# An antibody interface with the mRNA interferase HigB

The antibody Fv studied here covers two adjoining surfaces of HigB, a bacterial toxin that cleaves mRNA. The light chain lies mainly across a helical face bearing basic and aromatic side chains, while the heavy chain meets a largely hydrophobic patch of strands. All structures and outcomes here are computed, and no experiment supports the verdicts on binding.

HigB sequence: MRILSRSTLRNFGETHPDASEALKTWYYEASHADWQSPVDVKSAHRNASIIANNRVVFNIKGNSYRLIVAIRYDIGIIFIRFIGTHAEYDKVDAETI

Starting antibody: VH: EVKLLESGPGLVQPSQTLSLTCTVSGFSLSSYAVSWVRQPPGKGLEWIAAIYGGDYKLYNSALKSRLSINRDTSKSQVFLKMNSLQTEDTAIYFCTRLENTKYFDYWGPGTMVTVSS VL: DIQMTQSPPSLSASLGDKVTITCQASQDIITQVAWYQQKPGKAPRQLIRYANELFLGTPSRFSGSGSGRDFSFSISNVASEDIASYYCLQDDDLFTFGAGTKLEIK

Predicted complex (target, then binder):
Amino acid sequence: MRILSRSTLRNFGETHPDASEALKTWYYEASHADWQSPVDVKSAHRNASIIANNRVVFNIKGNSYRLIVAIRYDIGIIFIRFIGTHAEYDKVDAETI
Amino acid sequence: EVKLLESGPGLVQPSQTLSLTCTVSGFSLSSYAVSWVRQPPGKGLEWIAAIYGGDYKLYNSALKSRLSINRDTSKSQVFLKMNSLQTEDTAIYFCTRLENTKYFDYWGPGTMVTVSS
Amino acid sequence: DIQMTQSPPSLSASLGDKVTITCQASQDIITQVAWYQQKPGKAPRQLIRYANELFLGTPSRFSGSGSGRDFSFSISNVASEDIASYYCLQDDDLFTFGAGTKLEIK
């Protein structure tokens, strides 16, 4: 699948070096994936949270970081909406950011 | 059988607008993205634009202000417009299909566009 | 934008040689590199994706390697049908081709 914007993840990994390898692992898996529905996402990422508005919340490096994406399954694109610490995630609305 | 075929004006004058059409068969534009790539004579490849299902569009940053990509899914056609042509825009223009949103797996034969007075 | 610096711009090889072409990305692109072959007067075709995965129908004498910023493409046992230009492509952020490498057989 195509991930937009990759630079968001790259920049976060540069300012948070402990997240960098986990983000690269996630990106590698997502870029190779052909997810057709939320079921496919849960099969690949058991601990992912499926939420409204075609959004998914991933855990990055255990519980240290949260990644929020919006997925257009019909066109094969994943939109990066948010990457941050658990504390920063608690301050955002995952369905609308 | 997957096929792509470019059509265009051949010769255009500087400052005019280029209009190119890519006609596709053997796949649906709702399922696969289509992209334009150009190659000036004797030079390398340059990516221009792509259109994905749902009319999601990507443009080369250096060319974006002059470009418009559109499609007619019912006619299996993708259209490229490029404004304010210059002689440097002389190239073979290819349309190509994106597999898995990132890989150019099928290409048209290309159409030559010459920008000259 | 991500630049791809490809070298050398041209190569001359004998049949049976091993040749290597390199691309360097201006930023870390992990493994988001593909390699394309373009024979004279033809459209390009994909040989390699994800830096090292052979695309369907690519002969096993072609190989790719690298991650991050530095990538290599090799042809073992060069044959006459390998006369072509070769291009790397990054797909991490939009699309950028390298300048190309023209392979000739002497």

Residues are numbered sequentially along each chain, without an antibody numbering scheme. Each mutant is compared with the parent sequence, meaning the best design up to that point.

## The strand patch and the helical face

The first mutant, heavy-chain Y56W in CDR-H2, is predicted to bind worse. Tyrosine and tryptophan both rest against target L4, I77 and F79, so the larger ring finds no new partner. The contacts do not explain the decline.

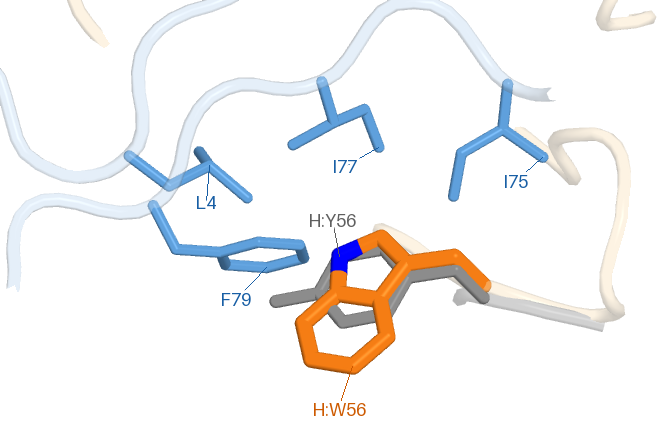
Heavy-chain Y56W beside target L4, I77 and F79, with the old side chain gray, the new one orange and target residues blue. The close-ups each come from a single predicted structure, whose polar contacts are dashed; the text counts only contacts that most of the models share.

Combining heavy-chain L58E with light-chain I30W gives far worse predicted binding. In the parent sequence, heavy-chain L58 only grazes target R2, while light-chain I30, in CDR-L1, nestles against target R6, K24 and Y27. The mutant cannot be placed reliably on HigB, leaving each swap's part unclear.

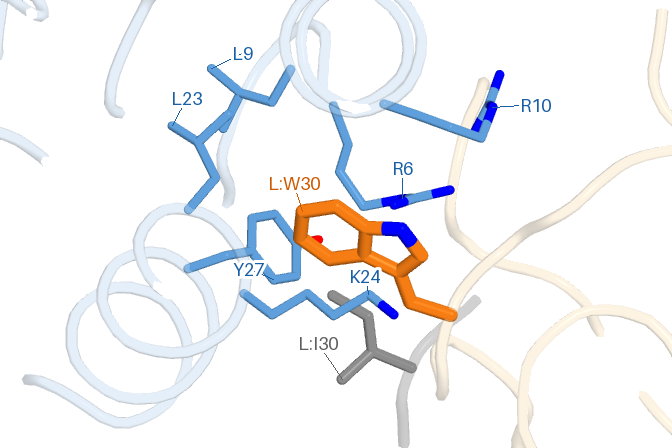
Light-chain I30W near target R6, R10, K24 and Y27.

Light-chain Q32K, also in CDR-L1, is predicted to bind far worse. The glutamine leans on target Y27 and hydrogen-bonds to target S31, but the lysine mutant has no dependable pose. A long, positive side chain may fit poorly so close to target R6.

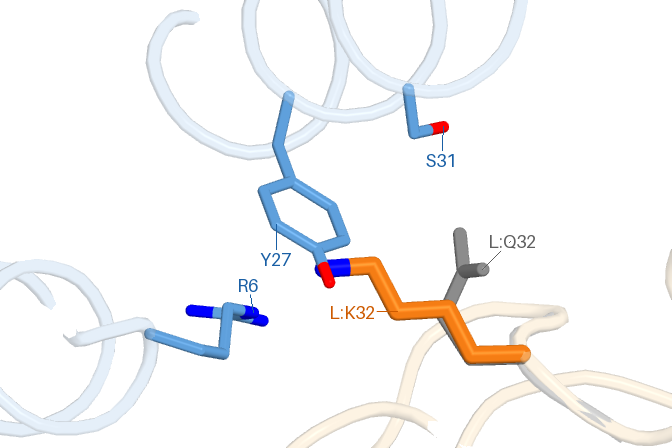
Light-chain Q32K laid onto the parent's pose, near target R6, Y27 and S31.

With heavy-chain Y52D in CDR-H2, predicted binding is again far worse. The tyrosine covers target I77, and with aspartate there the placement becomes uncertain. A short, charged group is probably a poor substitute for a ring against this hydrocarbon side chain.

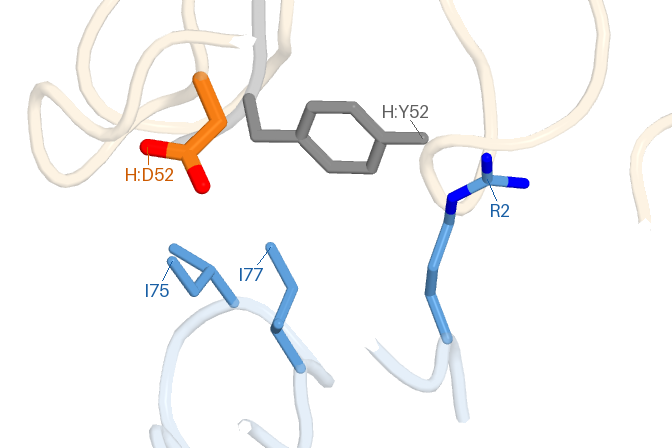
Heavy-chain Y52D beside target R2, I75 and I77.

Light-chain D92R in CDR-L3 is expected to bind far worse. The aspartate forms salt bridges with target R6 and R10 and a hydrogen bond with target Y27. Reversing the charge likely turns attraction into repulsion, and no convincing complex emerges.

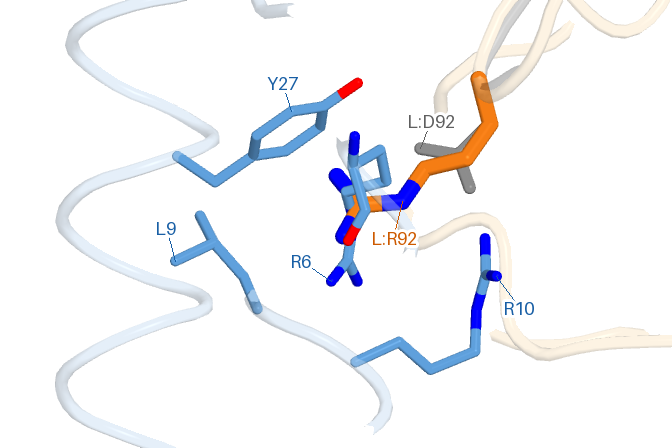
Light-chain D92R laid onto the parent's pose, near target R6, R10 and Y27.

On its own, light-chain I30W is predicted to bind worse. Tryptophan keeps the isoleucine's partners and also reaches target R10 and L23. However, the salt bridges from light-chain D28 to target K24 and from light-chain D92 to target R10 disappear, as does the bond from light-chain Q32 to target S31. The bulky ring seems to gain surface at the expense of its neighbors' polar contacts.

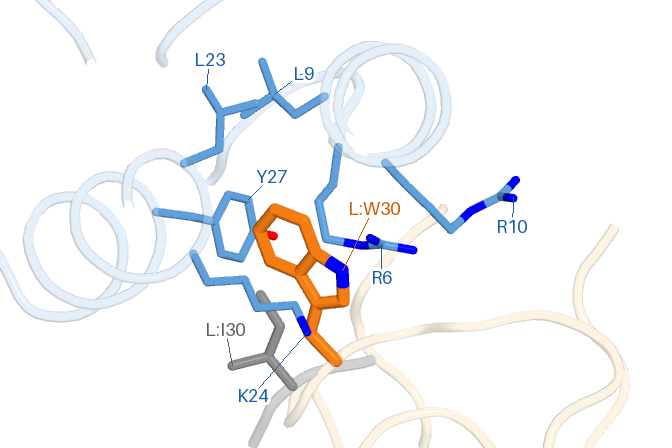
Light-chain I30W among target R6, R10, L23, K24 and Y27.

The pairing of heavy-chain G53R and light-chain I30T is predicted to bind worse. The arginine, in CDR-H2, lies against target I75, which glycine hardly reached. The threonine keeps target K24 but loses target R6 and Y27. That loss may outweigh the gain, although the swaps are not tested separately.

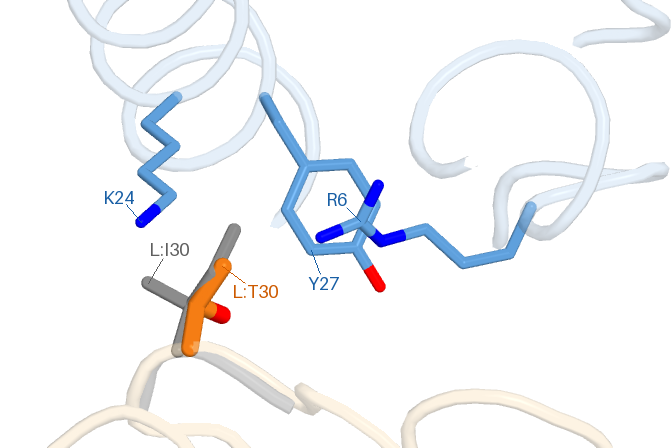
Light-chain I30T beside target R6, K24 and Y27.

## Around target Y27

Heavy-chain Y32S together with light-chain Q32S is predicted to bind better, and this mutant becomes the parent sequence. Heavy-chain position 32, in CDR-H1, has no lasting target contact before or after. The light-chain serine hydrogen-bonds to target Y27, replacing glutamine's contact with that ring and its bond to target S31. A compact polar group may suit this spot, but either swap could account for the gain.

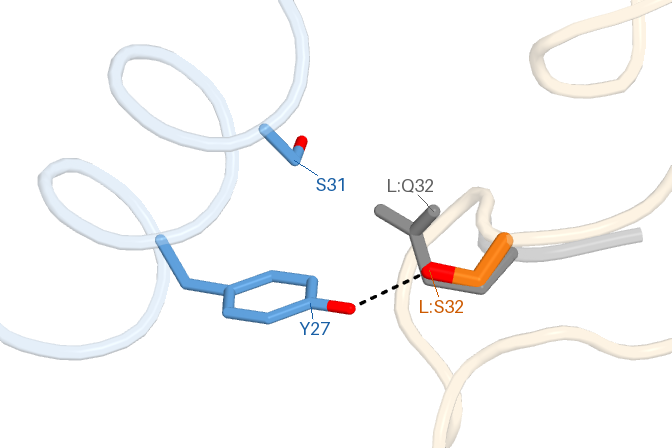
Light-chain Q32S beside target Y27 and S31.

Light-chain S32N makes predicted binding worse. Asparagine keeps the hydrogen bond to target Y27 and also presses against the residue, so no lost contact explains the result. The position may simply favor the smaller side chain.

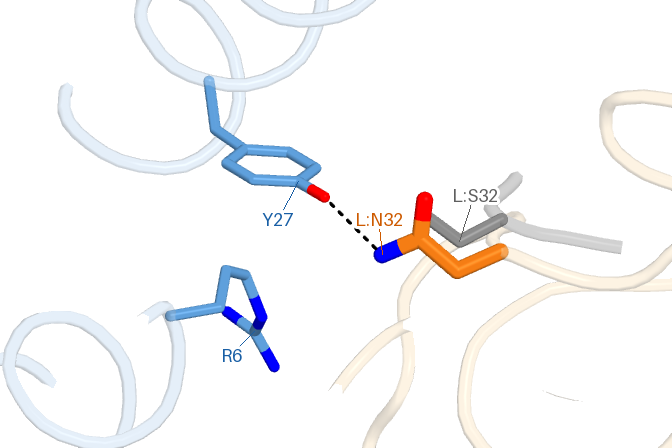
Light-chain S32N near target R6 and Y27.

A mutant carrying heavy-chain Y56R and light-chain S32E is predicted to bind far worse. Charges replace both the ring over target L4, I77 and F79 and the hydroxyl bonded to target Y27. Either could be disruptive, and the model offers no trustworthy pose to distinguish them.

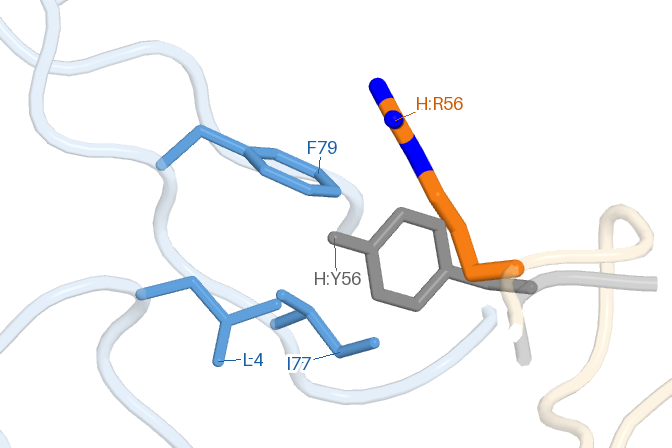
Heavy-chain Y56R beside target L4, I77 and F79.

For light-chain I30E plus light-chain D91W, the prediction is also far worse binding. The first swap puts a charge where isoleucine lay against target R6, K24 and Y27. The second adds bulk in CDR-L3, where the backbone hydrogen-bonds to target R2. The complex is too uncertain to interpret, but nearby basic residues are evidently no guarantee that an added acid will help.

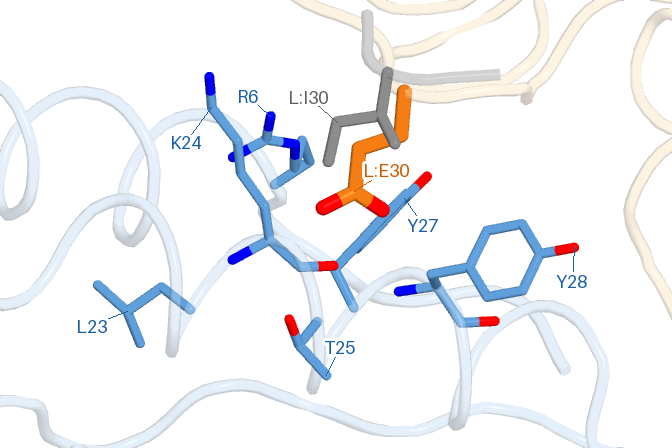
Light-chain I30E laid onto the parent's pose, near target R6, K24, Y27 and Y28.

## The CDR-H3 contact and the helical rim

Heavy-chain T101N in CDR-H3 leaves predicted binding about the same. Threonine hydrogen-bonds to the backbone of target R2 and touches target G76, whereas asparagine bonds to the backbone of target I75. The exchange appears roughly even, and the parent sequence keeps threonine.

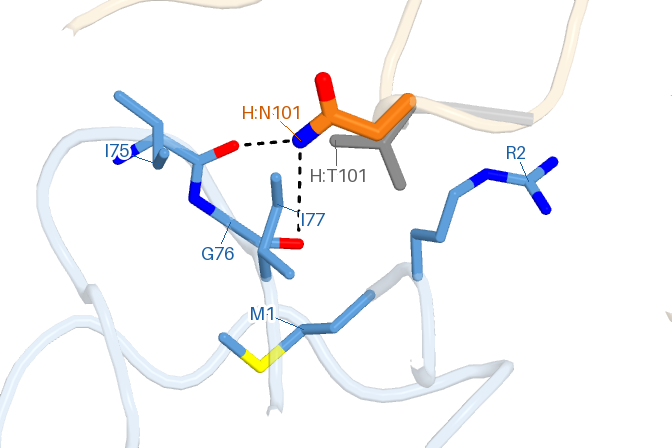
Heavy-chain T101N near target R2, I75 and G76.

Better binding is predicted for light-chain T31D with light-chain D91N, and both swaps enter the parent sequence. In CDR-L1, threonine only brushes target Y28 and H32, while aspartate settles against the former and hydrogen-bonds to the latter. Light-chain position 91 keeps its backbone bond to target R2. The new rim contacts are a plausible cause, though removing the charge at 91 may also matter.

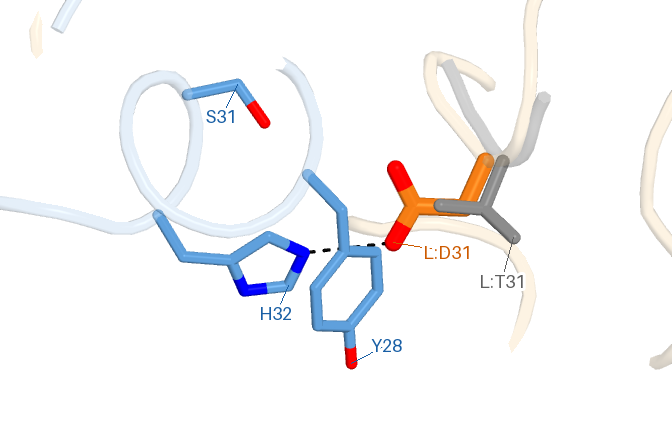
Light-chain T31D beside target Y28, S31 and H32.

## Target R2 and the neighboring strands

The heavy-chain Y52G mutant is predicted to bind far worse. In the current parent sequence, this tyrosine both covers target I77 and hydrogen-bonds to target R2, and glycine does neither. Heavy-chain Y56 also loses target L4 and F79, and heavy-chain T101 loses its bond to the target R2 backbone. The ring therefore seems to support the contacts around it.

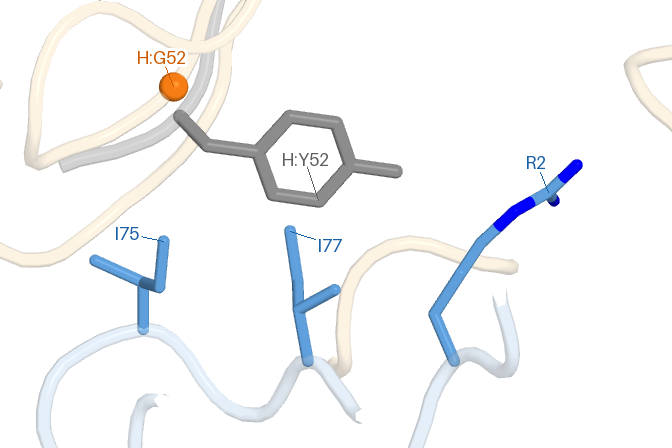
Heavy-chain Y52G beside target R2, I75 and I77.

Swapping in heavy-chain Y56I and heavy-chain L58W yields worse predicted binding. Isoleucine retains target F79 and reaches target I75, but gives up target L4 and I77. Tryptophan meets target R2 and L4, where leucine had little contact. Redistributing the hydrophobic bulk apparently does not reproduce the original fit.

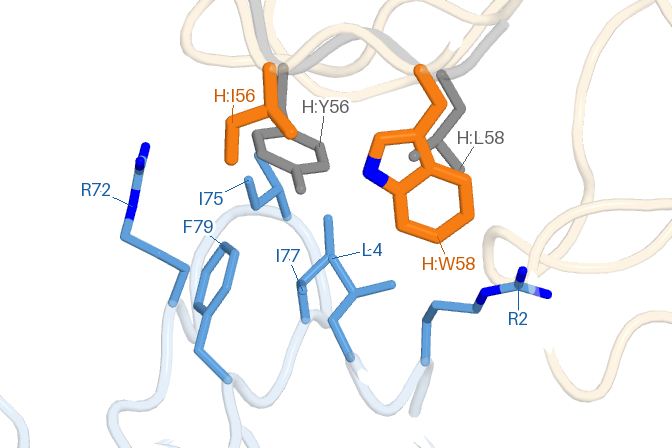
Heavy-chain Y56I and L58W near target R2, L4, I75, I77 and F79.

Heavy-chain T101D with light-chain L94Q is predicted to bind far worse. Aspartate loses threonine's hydrogen bonds with target R2 and only skims the nearby residues. Light-chain position 94, in CDR-L3, keeps its backbone bond to target R2, but light-chain D92 loses its bond to target Y27. A carboxylate cannot donate hydrogen bonds to backbone carbonyls, which may be the trouble at 101, though the glutamine could contribute.

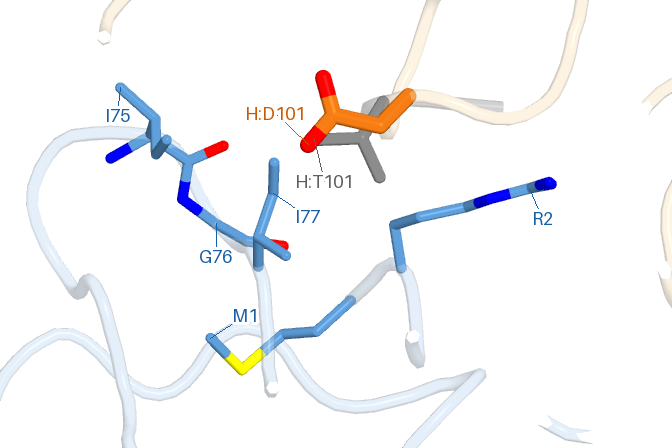
Heavy-chain T101D near target R2, I75, G76 and I77.

Heavy-chain T101N, made on the current parent sequence, is predicted to bind better and is carried forward. Asparagine gives up threonine's hydrogen bonds with target R2 but lies against that residue and bonds to the backbones of target I75 and G76. Earlier, this swap bonded only to target I75 and brought no benefit. Light-chain T31D and D91N have arrived since, suggesting that a swap's value depends on the surrounding sequence.

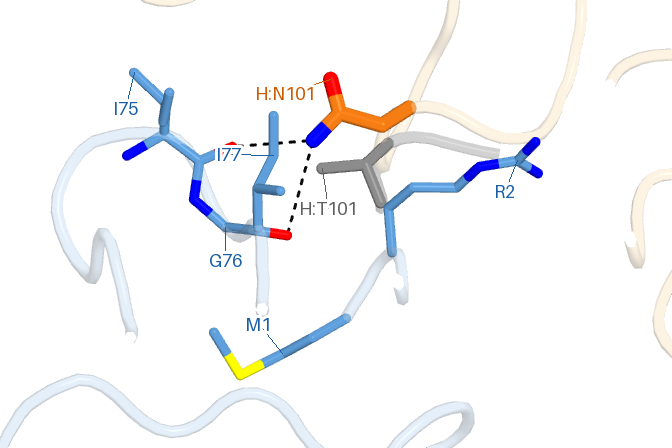
Heavy-chain T101N among target R2, I75, G76 and I77.

Predicted binding is essentially unchanged by heavy-chain Y52F with heavy-chain N100S, so the parent sequence stays. Phenylalanine still covers target I77 but loses tyrosine's contact with target L4 and its hydrogen bond to target R2. Heavy-chain position 100 has only marginal contact with target R2 either way. Set beside the aspartate and glycine mutants, this suggests that the ring at 52 matters more than its hydroxyl.

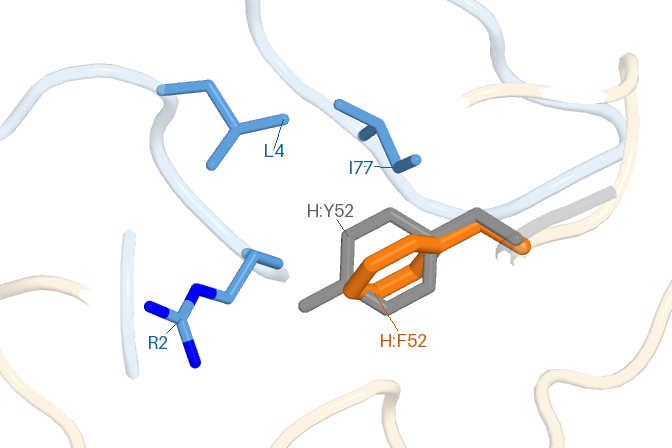
Heavy-chain Y52F beside target R2, L4 and I77.

## The whole interface

The best design carries heavy-chain Y32S and T101N with light-chain T31D, Q32S and D91N. It is predicted to bind far better than the starting antibody, and its interface is modelled with confidence.

Final antibody: VH: EVKLLESGPGLVQPSQTLSLTCTVSGFSLSSSAVSWVRQPPGKGLEWIAAIYGGDYKLYNSALKSRLSINRDTSKSQVFLKMNSLQTEDTAIYFCTRLENNKYFDYWGPGTMVTVSS VL: DIQMTQSPPSLSASLGDKVTITCQASQDIIDSVAWYQQKPGKAPRQLIRYANELFLGTPSRFSGSGSGRDFSFSISNVASEDIASYYCLQNDDLFTFGAGTKLEIK

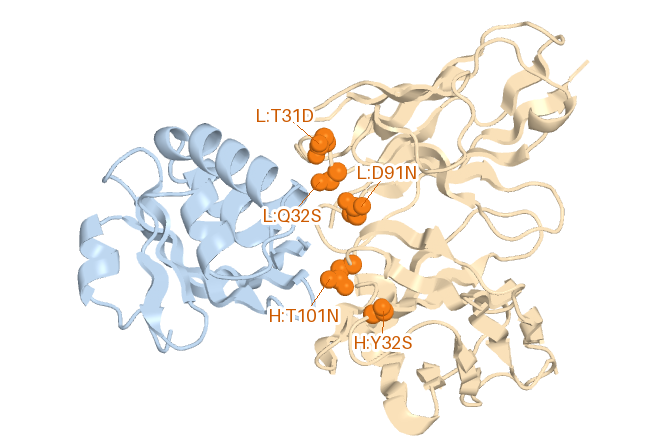
The final complex, with HigB pale blue, the antibody pale orange and side chains that differ from the start shown as orange spheres.

On the helical face, the predictions favor an acid at light-chain 92 to pair with target R6 and R10, and retain light-chain D28 opposite target K24. They prefer a mid-sized hydrophobic residue, isoleucine, at light-chain 30 and a small polar one, serine, at light-chain 32, both beside target Y27. Aspartate at light-chain 31, adopted alongside asparagine at 91, engages target Y28 and H32.

On the strands, they favor an aromatic ring at heavy-chain 52 over target I77, tyrosine at heavy-chain 56 against target F79 and, with the final light chain, a neutral amide at heavy-chain 101 that bonds to the target backbone. Target R2 is a meeting point for both chains, held partly by the backbone of light-chain 91 and 94.

The predictions argue against positive charge at light-chain 32 or 92, removing the ring at heavy-chain 52, and tryptophan at light-chain 30 or heavy-chain 56. For this target, they favor preserving the existing polar contacts over adding bulk to cover more surface.